# A nanobody against Arthrobacter acylphosphatase, mutation by mutation

The starting design was a 124-residue nanobody (VHH), modelled against a site made mostly of loops on an acylphosphatase from Arthrobacter.

Target sequence: MNSPQSPSGSARDQIRVTARVSGLVQGVGFRYRVMRQALKLGLTGTVINQADGSVAITAEGLPSALDGLMEWVRSPSAPGAVENVEERHSPATGEFNGFDAG

Starting design: EVQLLESGGGEVQPGGSLRLSCAASGFTISDHFMSWYRQAPGKQREWVSIINTDGSTFYAESVKGRFTISRDNAKNTLYLQMSSLRAEDTAVYYCARTDLDGGSAADPDFAEYWGQGTLVTVKP

Predicted starting complex, target first:
Amino acid sequence: MNSPQSPSGSARDQIRVTARVSGLVQGVGFRYRVMRQALKLGLTGTVINQADGSVAITAEGLPSALDGLMEWVRSPSAPGAVENVEERHSPATGEFNGFDAG
Amino acid sequence: EVQLLESGGGEVQPGGSLRLSCAASGFTISDHFMSWYRQAPGKQREWVSIINTDGSTFYAESVKGRFTISRDNAKNTLYLQMSSLRAEDTAVYYCARTDLDGGSAADPDFAEYWGQGTLVTVKP
């Protein structure tokens, strides 16, 4: 499909979401489901279990795709039982070639 | 044979407390996610709480701070301590063994086995 921002230098329109997801999110297939959603949305980045039981998501791409991912993460459809999502936005670096689970 | 037998339901005034028990047989409860759900008359069954194999606990927002899930591994029994009960807590409460491999705790379709339920009535 055509990009809605095709003449504006689309690489410069990409952002990064850095998120920490807490709750019952490890050992429940959460990282796998995040990776599948991110790939469907054309996002790059990582999803990694943290020692404190949370999951860290670093995702880059178009703002609309990132909004879709984060809306899904907060939805009742997300695996396990998500209790809190802290997220921060920054410019994309372009450093990822795909989307990997930890 | 897997069996789950709830008990401890009854009538209580608003602000009161009850403890529900769920005696499990045919499996070891500490090896599984164990959950409480409830169903009010005319409503869909809804998730209340879950305890992970490592003992960590999680709650639906509507009960957080008022209900406590726990287990006694020696008795193979799951508990739900309910306090500060409200009229909206009136429901049949069900114990469940759940399998969360890619599924949400909020979705009762991921419960493999159910008890028969115990009725909690919070009087108006």

All structures, and all verdicts on whether a mutation strengthened, weakened or maintained binding, were computed rather than measured. Residues are numbered sequentially along each chain, not by an antibody scheme.

The binder's F33 in CDR1 and I50, N52 and F58 in CDR2 gathered around target L24, while framework W47 rested against target A81. In CDR3, L100 met target V28, and residues 102 to 105 made hydrogen bonds, largely through backbone atoms, with target V28, R33, P76 and G80. This was the first working design, meaning the best so far, on which each trial was built and against which it was judged.

## The surface around target L24 and V28

Trial 1 combined F33->Y, N52->M and S104->Y. Binder F33 had lain against target L24 and V28, N52 had touched L24, and S104 had hydrogen-bonded to the backbone of target P76. The variant ranked far worse. It could not be placed reliably on the target, so no contacts showed which mutation was responsible.

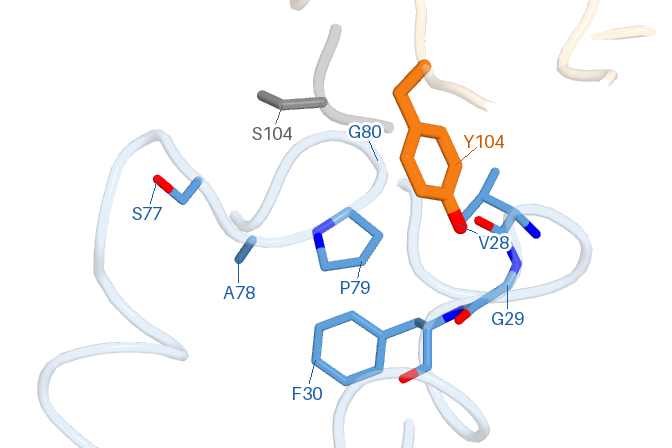
S104->Y overlaid on the earlier design's pose near target S77 to G80, with the old side chain gray, the new one orange and target residues blue. Only one of the repeated predictions is pictured each time, with dashes for its possible hydrogen bonds; the text follows the consensus of the predictions, so the two can differ.

Trial 2 made G102->S alone, at a glycine whose backbone hydrogen-bonded to the backbone of target V28 and to target R33, a helix residue. The mutation was predicted to destabilize the complex severely, and no dependable binding mode emerged. Glycine fits tight spaces and adopts backbone angles that other residues resist, and either property may have been needed here.

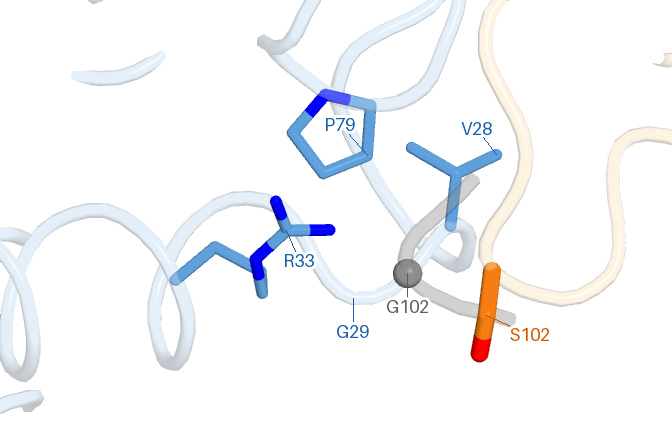
G102->S beside target V28, G29, R33 and P79.

In trial 3, L100->F replaced the leucine that leaned on target V28. The calculation strongly disfavored it and left the binder's position uncertain. Both side chains are hydrophobic, so the likelier problem was the size or shape of the rigid ring.

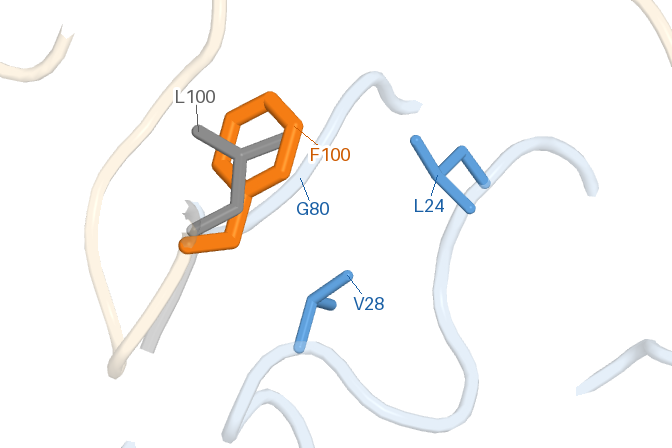
L100->F with target L24, V28 and G80.

## The backbone at target G80 and A81

Trial 4 introduced A105->V, where the alanine had shared a backbone hydrogen bond with target G80. This mutation was expected to enhance affinity, and it entered the working design. V105 kept the bond and also nestled against target G80 and A81. Its extra methyl groups probably covered surface that alanine could not reach.

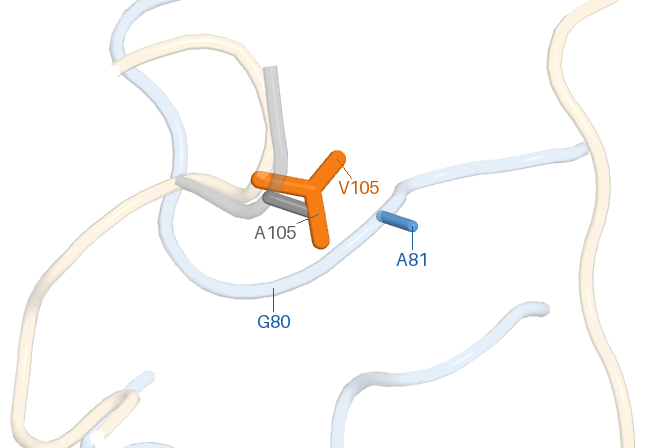
A105->V next to target G80 and A81.

Trial 5 brought together H32->Y, D101->N and V105->A. Binder H32 had no consistent partner on the target, D101 grazed target V28 and G29, and V105 lay against target G80 and A81. The combination ranked worse and was dropped. Y32 found no lasting contact, N101 grazed only V28, and A105 kept the hydrogen bond without the packing. Given trial 4, losing the valine was the simplest explanation, though the other mutations may have contributed.

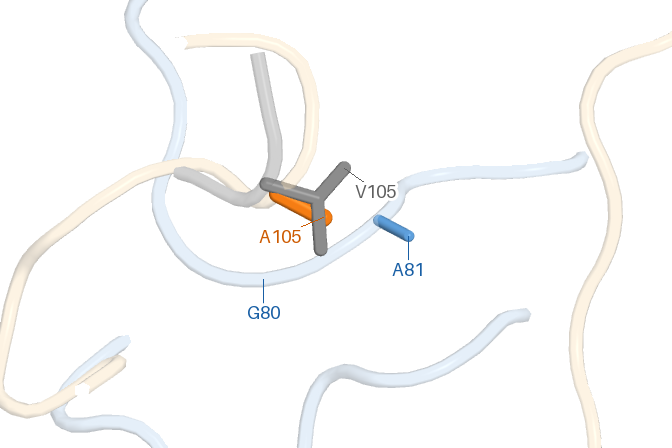
V105->A next to target G80 and A81.

## CDR3 and CDR1 near target V28 and G29

The mutations in trial 6 were D54->R, G102->H and G103->P. Binder D54 made no regular contact, whereas G102 bonded to target V28 and R33, and G103 paired backbone to backbone with target G80. A large loss of affinity was predicted, with no trustworthy model of the complex. Replacing G102 had already been costly alone, and proline lacks an amide hydrogen and restricts the backbone, so either loop mutation could have sufficed.

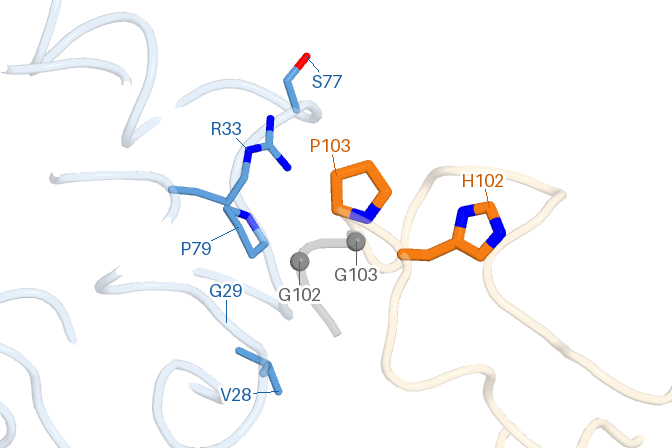
G102->H and G103->P superimposed on the earlier design's pose, near target V28, G29, R33 and P79.

Trial 7 tested L100->K at the leucine touching target V28. It ranked far below the working design, and the binder had no well-defined placement. Lysine would have brought a charge to a nonpolar contact. Together with the phenylalanine result, this suggested that the position needed both hydrophobicity and something close to leucine's shape.

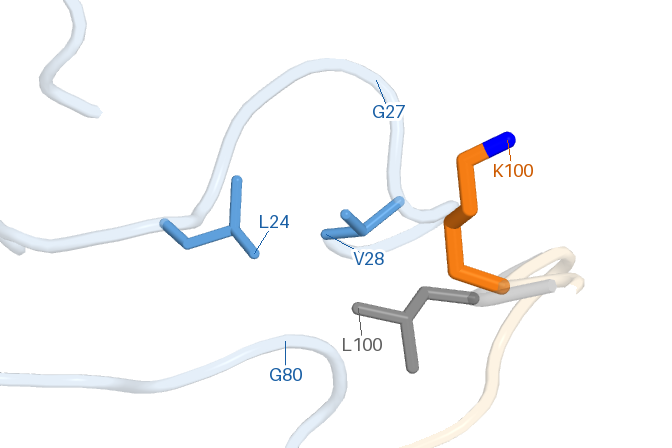
L100->K among target L24, G27, V28 and G80.

Trial 8 isolated D101->N, at the aspartate that brushed target V28 and G29. Predicted affinity was essentially unchanged, and the working design kept D101. The asparagine retained only a faint contact with V28. The charge at this peripheral position apparently mattered little, which also made D101->N an unlikely cause of the loss in trial 5.

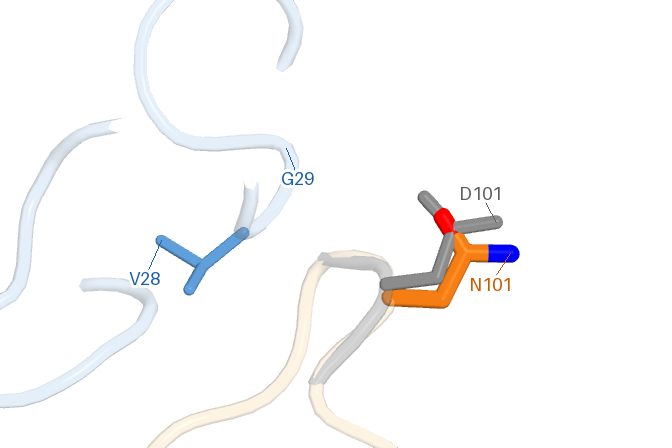
D101->N beside target V28 and G29.

Trial 9 joined F33->L and T98->V with D101->N. Binder F33 had spanned target L24 and V28, T98 had no persistent target contact, and D101 skimmed target V28 and G29. The set was predicted to stabilize the complex, so all three mutations were carried forward. L33 touched L24 but no longer V28, V98 gained no steady contact, and N101 just reached V28. These contacts did not explain the gain. Since D101->N had been neutral alone, F33->L, T98->V or the combination was probably responsible.

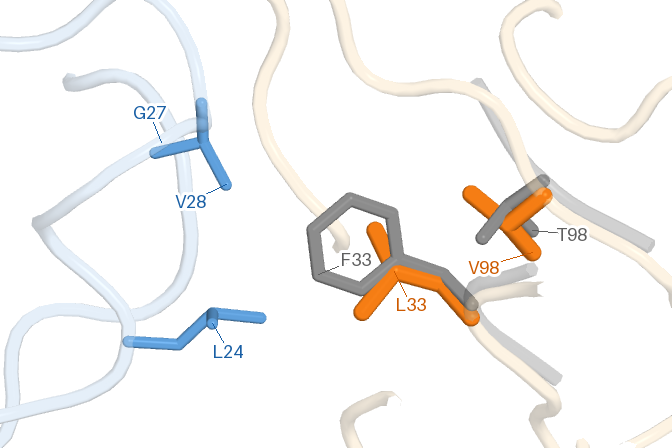
F33->L and T98->V with target L24, G27 and V28.

## Along the target from P76 to E83

Trial 10 made F58->Q, L100->F and G103->N. Binder F58 had covered target G23, L24 and the strand residue E83, L100 had met target V28, and G103 had bonded to target G80. The variant was heavily disfavored, and its arrangement on the target was unresolved. L100->F had done similar damage alone, so little could be concluded about the other two mutations.

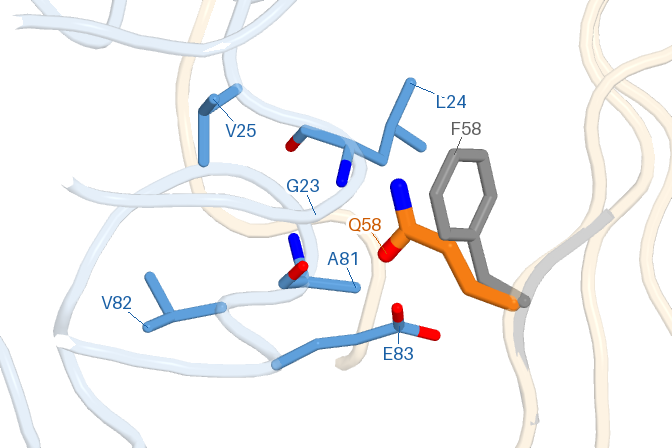
F58->Q overlaid on the earlier design's pose, with target G23 to V25 and A81 to E83.

In trial 11, G103->M changed only the glycine that paired with the backbone of target G80. This was expected to reduce affinity, and the glycine stayed. M103 still formed the hydrogen bond but added no packing. A side chain here may have strained the loop while offering nothing in return, although the contacts did not reveal the cost.

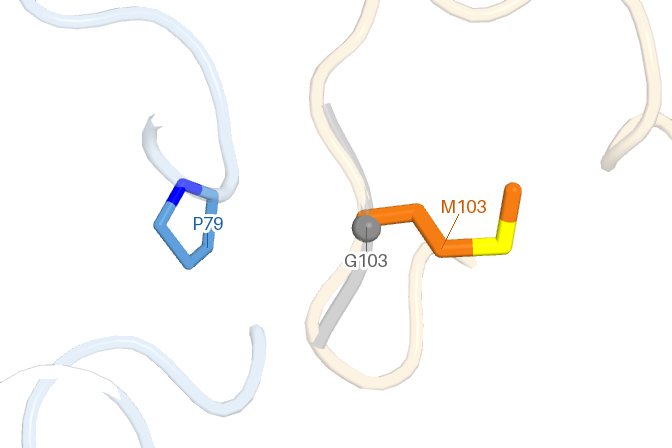
G103->M near target P79.

Trial 12 combined G102->A, V105->L and A106->R. Binder G102 had bonded to target V28 and R33, V105 had engaged target G80 and A81, and A106 had only just reached target P76. The result ranked far worse and gave no credible bound structure. Suspicion again fell on the loss of G102, even to a residue as small as alanine, but the three effects could not be separated.

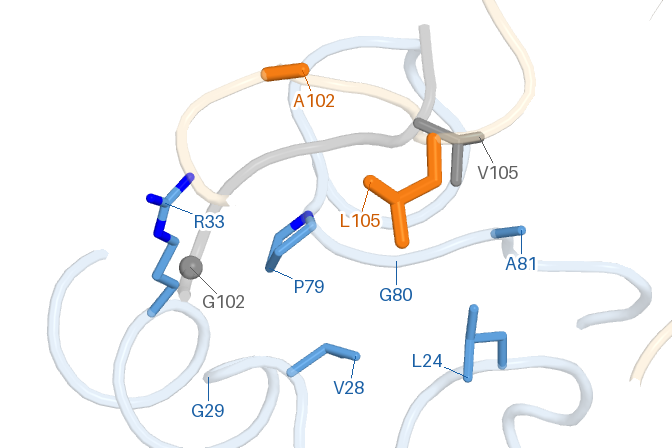
G102->A and V105->L with target V28, R33, G80 and A81.

Trial 13 placed A106->Y at the alanine that lightly brushed target P76. The calculation favored it, and Y106 joined the working design. The tyrosine now lay against P76. Aromatic rings often pack well on proline, and the longer side chain probably bridged a gap that alanine had left open.

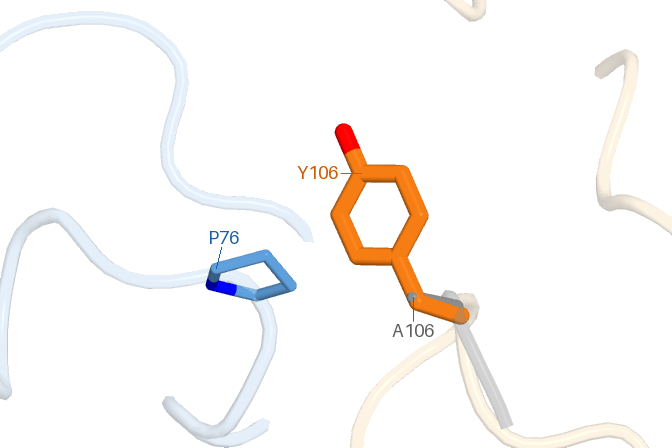
A106->Y beside target P76.

## The contacts at target L24 and P76

Trial 14 consisted of L33->K, F58->V and G102->L. Binder L33 and F58 had both touched target L24, F58 had also reached target G23 and E83, and G102 had bonded to target V28 and R33. The complex was predicted to be greatly destabilized, with no reliable geometry. Losing G102 could have accounted for this, though a charge and a smaller side chain beside the hydrophobic L24 may have added to it.

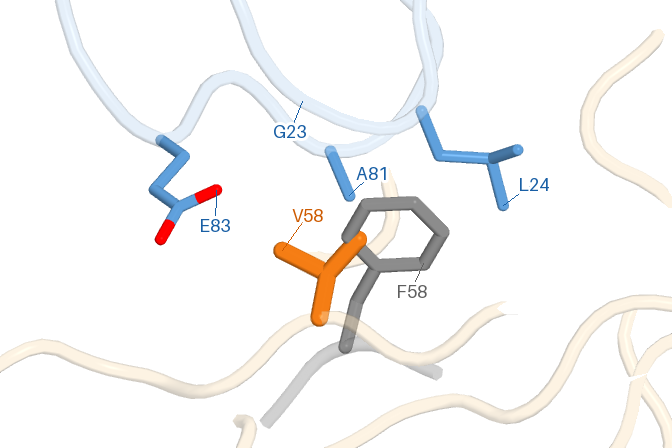
F58->V with target G23, L24, A81 and E83.

Trial 15 made L33->T, S104->T and Y106->F. In the working design, L33 sat against target L24, S104 hydrogen-bonded to the target backbone at P76 and by now also A78, and Y106 rested on P76. Affinity was expected to fall sharply, and the binder could not be positioned with confidence. Threonine's branch may have crowded the bonds at 104, or its shorter, more polar side chain may have served L24 poorly at 33. Neither idea, nor the loss of the tyrosine hydroxyl, was tested alone.

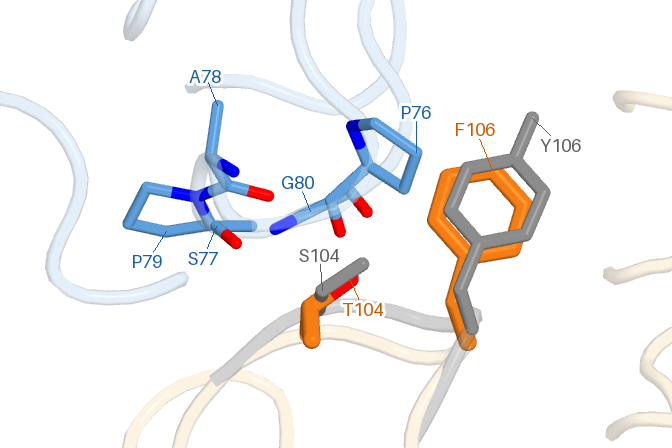
S104->T and Y106->F superimposed on the earlier design's pose, along target P76 to G80.

Trial 16 applied Y106->R to the tyrosine lying on target P76. The variant ranked about level with the working design, which kept its tyrosine. R106 also packed against P76, and binder S104 gained a contact with target S77. Arginine's long aliphatic stem could plausibly stand in for the ring, suggesting that reach mattered more here than aromaticity.

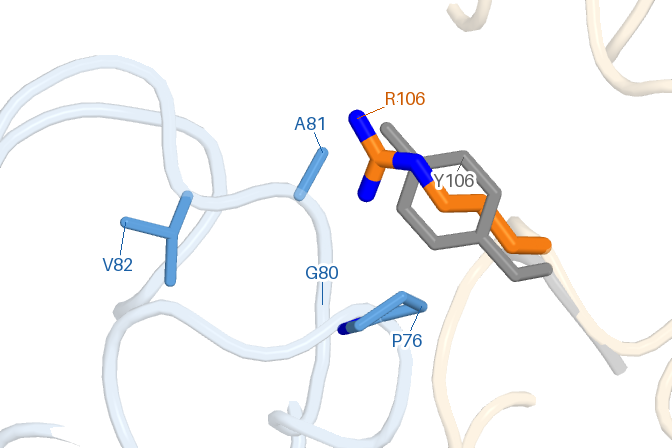
Y106->R with target P76, G80, A81 and V82.

## The interface as a whole

The best design overall came from trial 13 and carried F33->L, T98->V, D101->N, A105->V and A106->Y. It ranked far better than the start, and its interface was predicted with confidence.

Final design: EVQLLESGGGEVQPGGSLRLSCAASGFTISDHLMSWYRQAPGKQREWVSIINTDGSTFYAESVKGRFTISRDNAKNTLYLQMSSLRAEDTAVYYCARVDLNGGSVYDPDFAEYWGQGTLVTVKP

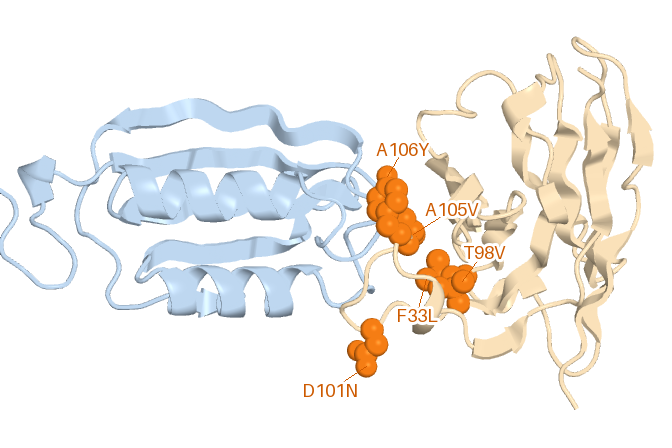
The final complex, with the target pale blue, the binder pale orange and side chains that differ from the start as orange spheres.

Against this target, the predictions favored a CDR3 that hydrogen-bonded to the backbone of the target's loops. That meant glycine at binder position 102, facing target V28 and R33, and glycine at 103, facing target G80. Serine at 104 bonded to target P76 and A78, though it was never changed alone. Around these bonds, the preferred side chains were leucine at 100 for target V28, valine at 105 for target G80 and A81, and a residue at 106 long enough to lie on target P76, such as tyrosine or arginine.

Elsewhere, the best design surrounded target L24 with the mostly hydrophobic L33, I50, N52 and F58, and kept W47 on target A81. The evidence there was thinner, since W47 and I50 were never varied and the others changed only in combinations. Binder position 101 accepted aspartate or asparagine. The clearest things to avoid, according to the predictions, were adding a side chain at 102, putting phenylalanine or lysine at 100 and, less severely, placing a bulky residue at 103.